# Mutations at the interface of an antibody Fv with a FlgN family protein

An aspartate sits among the helices of this site on a FlgN family protein from Oxalobacteraceae, placing a negative charge near the nonpolar side chain of an isoleucine. The surrounding surface mixes further acidic residues with small and hydrophobic ones. The binder is an antibody Fv, and each variant is compared with the current lead, the best design up to that point. All structures and binding effects are computational predictions rather than experimental measurements.

Target sequence: MSGAAKMTRPQALTRVLRGVSDDIAAYGALLELQEQQFQAALRHQPARLSALAESINAAVDGMEQRRRQRVSLVRGLSGAGGTMNQIIELLQGAPRLQLETDWAALEQMVLECKRLNQRNSHLLTEQYSIMQRVLHGEDDTYAPG

Starting Fv: VH: QVQLQESGPGLVKPSETLSLTCTVSGFPVSKARWHWVRQAPGKGLEWLGVINQKAHTGYNTPFTSRLTISVDTSKNQFSLKLSSVTAADTAVYYCAREKYRAFDHWGQGTLVTVSS VL: EIVLTQSPDFQSVTPKEKVTITCRASQSVSKVLHWYQQKPDQSPKLLIKHASTLQSGIPSRFSGSGSGTDFTLTINSLEAEDAATYYCQQNYELPATFGQGTKLEIK

Numbering is sequential along each chain and follows no antibody scheme. In the starting model, heavy-chain Arg33 and Arg101 both form salt bridges with that aspartate, target Asp102. CDR-H2 meets target Glu100 and Thr101, while the light chain reaches target Ser21, Asp22, Ala25, Glu32 and Gln98.

## Light-chain Leu94 to Gly

Mutating light-chain Leu94 to Gly in CDR-L3 is predicted to be damaging. The leucine makes a backbone hydrogen bond with target Gln98, whereas the glycine cannot be placed reliably. Added flexibility may unsettle the loop, although so uncertain a model cannot establish the cause. Leucine stays.

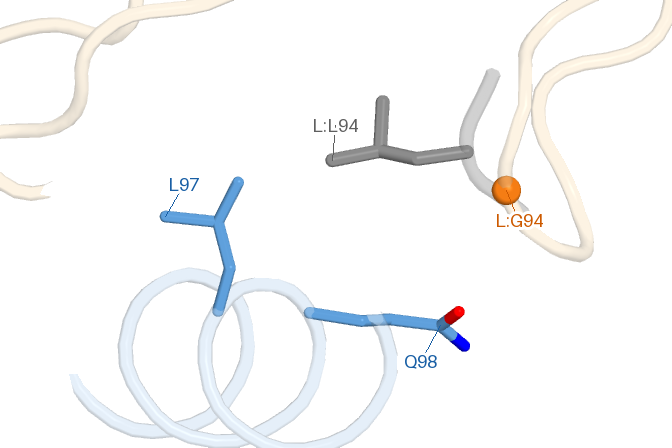
Light-chain Leu94 to Gly beside target Leu97 and Gln98, with the old side chain in gray, the new residue in orange and target residues in blue. In every panel, a dashed line is a polar contact in that particular model; the description keeps to bonds found in a majority of the models.

## Heavy-chain Arg101 to Lys

Heavy-chain Arg101 to Lys, in CDR-H3, gives a large predicted gain, and this variant becomes the current lead. Both residues lie against target Ile24 and form a salt bridge with target Asp102, but lysine also packs against the aspartate. Elsewhere, light-chain Leu94 gains packing with target Gln98. Since the charge is unchanged, the benefit plausibly comes from fit, with a compact ammonium group settling in more easily than a broad guanidinium.

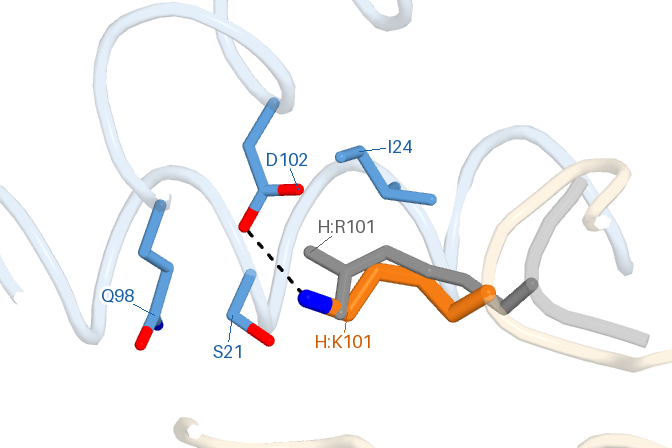
Heavy-chain Arg101 to Lys, with target Ser21, Ile24, Gln98 and Asp102.

## Light-chain Ser30 to Asp

Predicted affinity falls on changing light-chain Ser30 to Asp in CDR-L1. Serine hydrogen-bonds to target Asp22. Aspartate still touches that residue but replaces the bond with a close approach of two negative charges. Repulsion is the likely cost, and serine is retained.

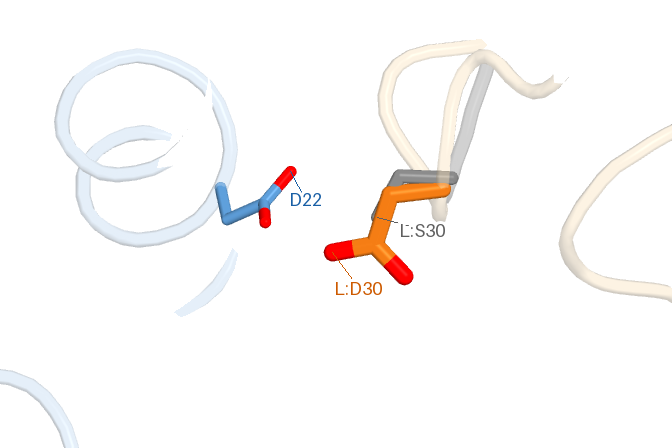
Light-chain Ser30 to Asp, with target Asp22.

## Heavy-chain Gln53 to Arg

The variant carrying heavy-chain Gln53 to Arg in CDR-H2 is predicted to bind more weakly and is set aside. Glutamine only grazes target Thr101 and Ala104, while arginine reaches target Gln108, resting against it and forming a hydrogen bond. These apparently favorable contacts do not explain the loss.

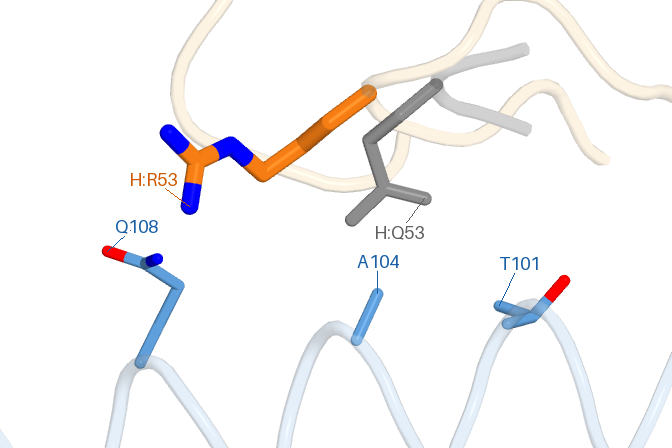
Heavy-chain Gln53 to Arg, with target Thr101, Ala104 and Gln108.

## Light-chain Thr53 to Ile

In CDR-L2, light-chain Thr53 to Ile is predicted to be advantageous and is carried forward. Threonine contacts target Glu32, and isoleucine extends that coverage to target Gly28 and Ala29. Glycine and alanine leave a shallow, largely nonpolar patch on a helix, which a larger hydrophobic side chain probably covers better.

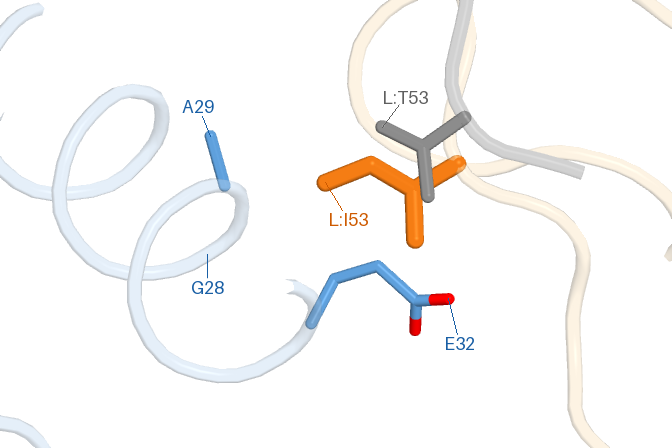
Light-chain Thr53 to Ile, with target Gly28, Ala29 and Glu32.

## Light-chain Ile53 to Leu

Changing light-chain Ile53 to Leu leaves predicted affinity about the same. Leucine covers target Gly28, Ala29 and Glu32 just as its isomer does, suggesting that nonpolar bulk matters more here than the position of the branch. The current lead keeps isoleucine.

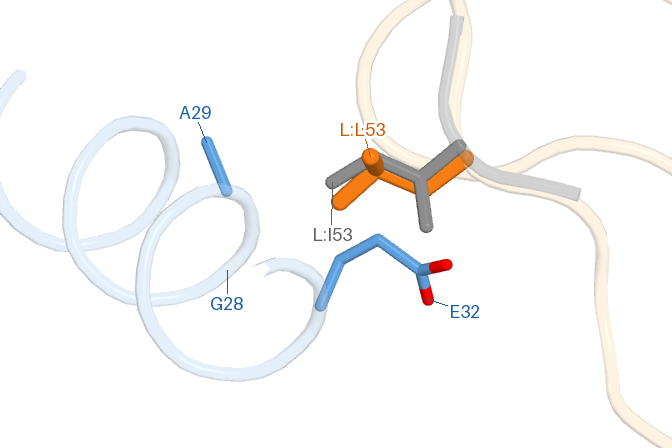
Light-chain Ile53 to Leu, with target Gly28, Ala29 and Glu32.

## Heavy-chain Arg33 to Pro

With heavy-chain Arg33 to Pro in CDR-H1, the Fv is predicted to bind more tightly, and the mutation is kept. Before this change, the arginine lies against target Thr101 and hydrogen-bonds to target Gln108, no longer showing its initial salt bridge. Proline preserves only the Thr101 contact, so contacts alone do not account for the gain. It may stiffen the loop, or remove a charge that is costly to bury when heavy-chain Lys101 already pairs with target Asp102.

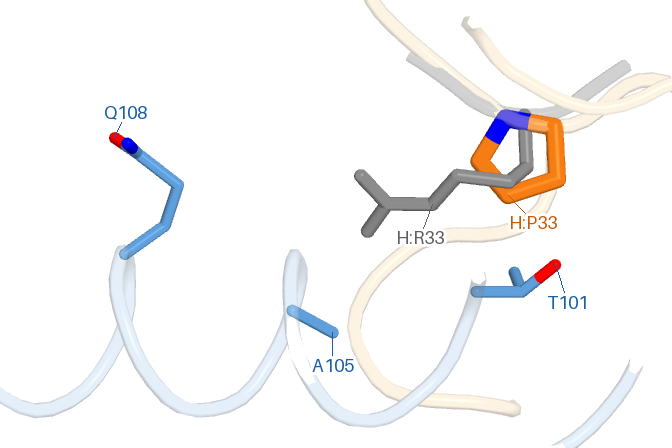
Heavy-chain Arg33 to Pro, with target Thr101, Ala105 and Gln108.

## Heavy-chain Asn52 to Arg

Heavy-chain Asn52 to Arg, in CDR-H2, produces a large predicted loss. Asparagine sits against target Leu97 and Thr101 and hydrogen-bonds to target Glu100 and Thr101. Arginine touches all three, forming a salt bridge with Glu100 and a hydrogen bond to its backbone. However, the bond to Thr101 disappears, as does the packing of heavy-chain Lys54 against Glu100. A new ion pair seems unable to replace the fit of a short polar residue, and asparagine remains.

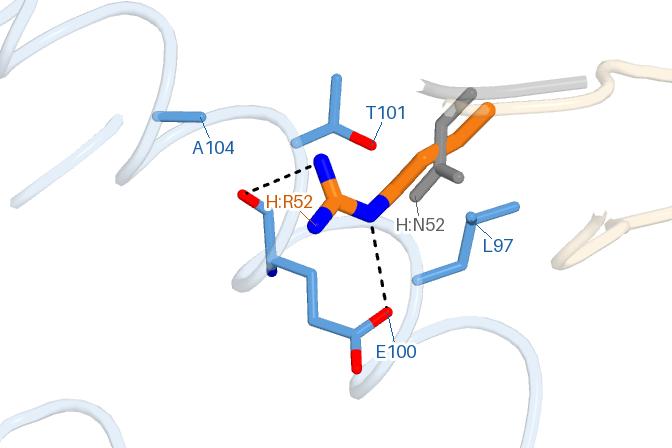
Heavy-chain Asn52 to Arg, with target Leu97, Glu100, Thr101 and Ala104.

## Light-chain Glu93 to Asp

Shortening light-chain Glu93 to Asp in CDR-L3 is predicted to be tolerated, with no clear change. Either carboxylate forms a salt bridge with target Arg18, whose flexible side chain can presumably absorb the difference in reach. Glutamate stays in the current lead.

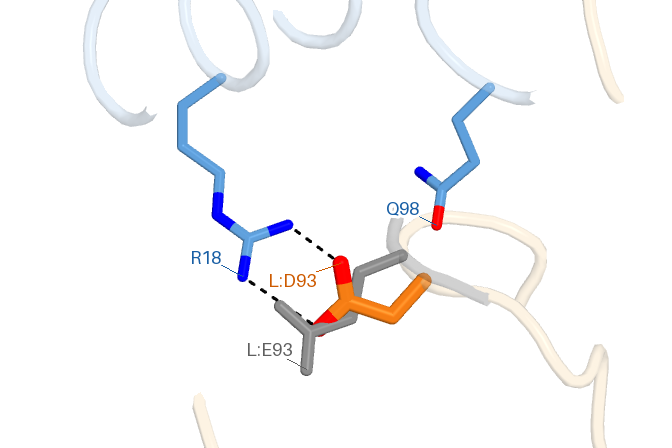
Light-chain Glu93 to Asp, with target Arg18 and Gln98.

## Heavy-chain Tyr100 to Val

The CDR-H3 mutation of heavy-chain Tyr100 to Val is predicted to be damaging and is not kept. Tyrosine rests against target Met109, and valine contacts both Met109 and target Ile24. Elsewhere, heavy-chain Gln53 gains a hydrogen bond to the backbone of target Thr101 and light-chain Lys49 gains a salt bridge with target Glu32, while light-chain Ile53 loses contact with target Gly28. These mixed changes offer no clear explanation, although a small branched residue may fill the space less well than an aromatic ring.

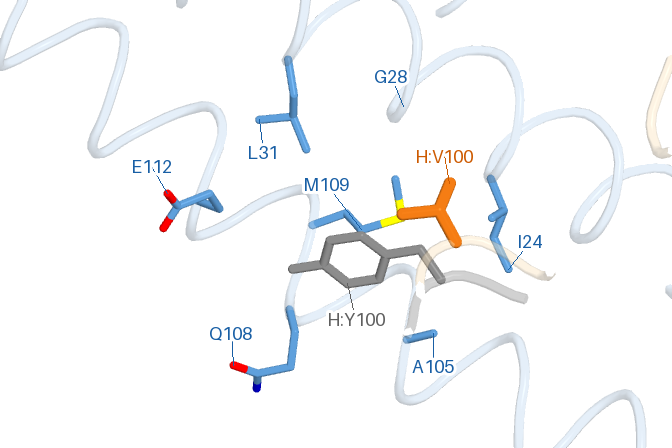
Heavy-chain Tyr100 to Val, with target residues including Ile24, Gly28 and Met109.

## Heavy-chain Asn52 to Tyr

On mutation of heavy-chain Asn52 to Tyr, predicted affinity falls sharply. The ring lies against target Glu100, Thr101 and Ala104 but makes neither of asparagine's hydrogen bonds. Heavy-chain Lys54 loses contact with target Glu100, and light-chain His50 with target Ala25. Heavy-chain Val50 now touches target Leu97, and heavy-chain Glu98 no longer sits close to the like charge of target Asp102, but these changes evidently do not compensate.

Arginine and tyrosine differ chemically, yet both are bulky and both forfeit the hydrogen bond to target Thr101. This suggests that the position needs a small polar side chain, and the current lead keeps its asparagine.

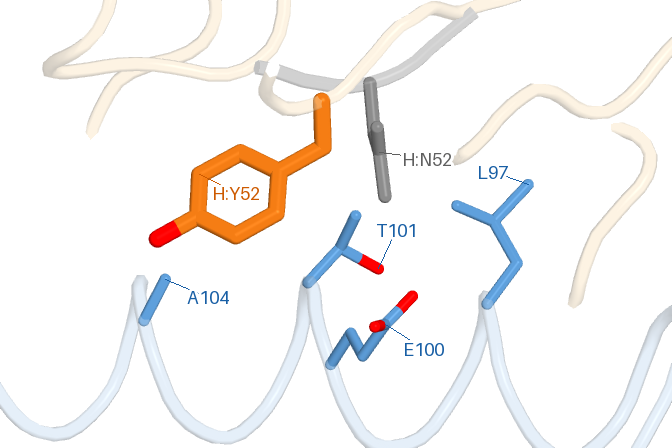
Heavy-chain Asn52 to Tyr, with target Leu97, Glu100, Thr101 and Ala104.

## Light-chain His50 to Trp

Light-chain His50 to Trp, in CDR-L2, is predicted to be roughly neutral. The larger ring keeps histidine's contact with target Ala25 and adds target Gly28 and Met109, while heavy-chain Tyr100 gains contact with target Gln108. Light-chain Ile53, however, loses its contact with Gly28, so tryptophan may partly be taking over surface that is already covered. Histidine is retained.

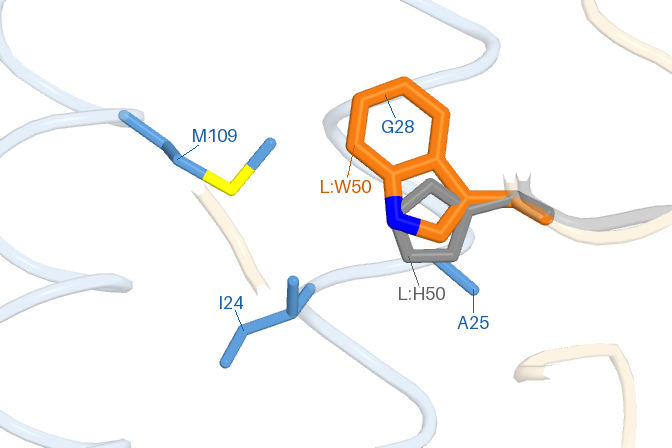
Light-chain His50 to Trp, with target Ile24, Ala25, Gly28 and Met109.

## Heavy-chain Lys101 to His

The variant with heavy-chain Lys101 to His is predicted to bind about as tightly as the current lead, which keeps lysine. Histidine maintains the packing against target Ser21 and Ile24, but a hydrogen bond replaces the salt bridge and packing at target Asp102. Heavy-chain Gln53 gains a hydrogen bond to the backbone of target Glu100, heavy-chain Tyr100 bonds to target Glu112, and light-chain His50 meets target Ile24. These additions may offset the missing ion pair. Taken with the arginine result, this suggests that fit matters here at least as much as formal charge.

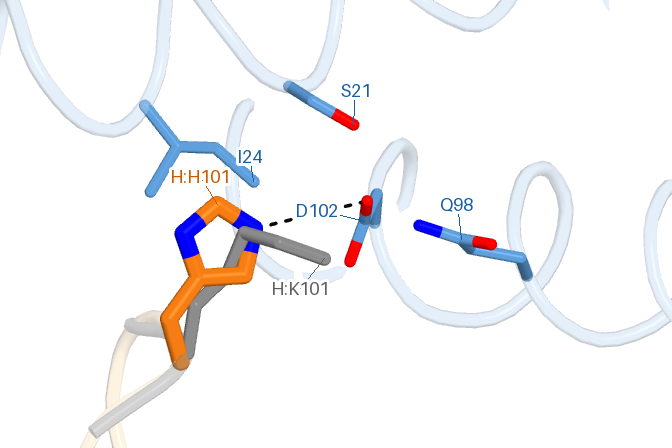
Heavy-chain Lys101 to His, with target Ser21, Ile24, Gln98 and Asp102.

## Heavy-chain His56 to Asn

Heavy-chain His56 to Asn, in CDR-H2, brings no appreciable predicted gain or loss. Both residues hydrogen-bond to target Glu100, so an amide appears able to stand in for the imidazole. Light-chain Leu94 loses its packing against target Leu97 without evident net cost. Histidine stays.

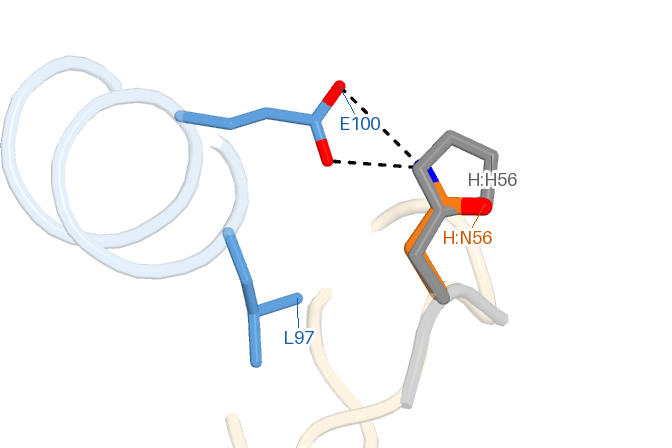
Heavy-chain His56 to Asn, with target Leu97 and Glu100.

## The resulting Fv and the preferences of the site

The best design overall combines heavy-chain Arg33 to Pro and Arg101 to Lys with light-chain Thr53 to Ile. It is predicted to bind far more tightly than the starting Fv, and its interface is modelled with confidence.

Final Fv: VH: QVQLQESGPGLVKPSETLSLTCTVSGFPVSKAPWHWVRQAPGKGLEWLGVINQKAHTGYNTPFTSRLTISVDTSKNQFSLKLSSVTAADTAVYYCAREKYKAFDHWGQGTLVTVSS VL: EIVLTQSPDFQSVTPKEKVTITCRASQSVSKVLHWYQQKPDQSPKLLIKHASILQSGIPSRFSGSGSGTDFTLTINSLEAEDAATYYCQQNYELPATFGQGTKLEIK

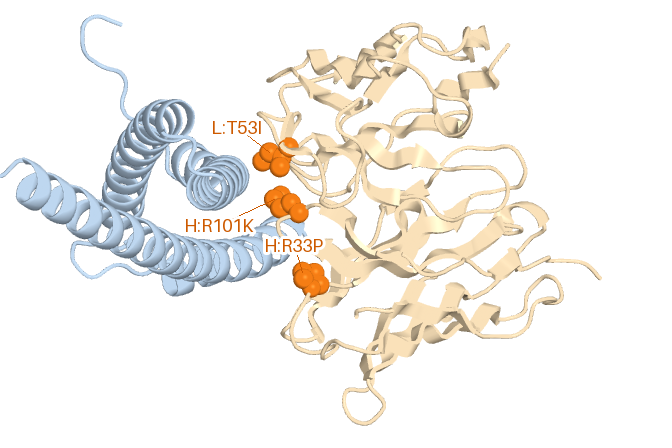
The whole final complex, with the target in pale blue, the binder in pale orange and the side chains that differ from the start as orange spheres.

In the heavy chain, the predictions favor a residue at position 101 that fits against target Ile24 while bonding to target Asp102, with lysine far ahead of arginine and histidine comparable to lysine. They also favor a small hydrogen-bonding asparagine at 52 facing target Glu100 and Thr101, proline over arginine at 33, and tyrosine over valine at 100 beside target Met109. Either histidine or asparagine at 56 can partner target Glu100.

In the light chain, they favor isoleucine or leucine at 53 over target Gly28 and Ala29, a neutral hydrogen-bonding serine at 30, and leucine at 94 beside target Gln98. Either acidic residue at 93 pairs with target Arg18. Light-chain Tyr92 bonds to target Ser21, Asp22 and Gln98, although no variant tests its contribution.

The predictions weigh most heavily against bulky residues at heavy-chain position 52. They also disfavor arginine at heavy-chain 53, glycine at light-chain 94, and a negative charge at light-chain 30, where the binder faces target Asp22.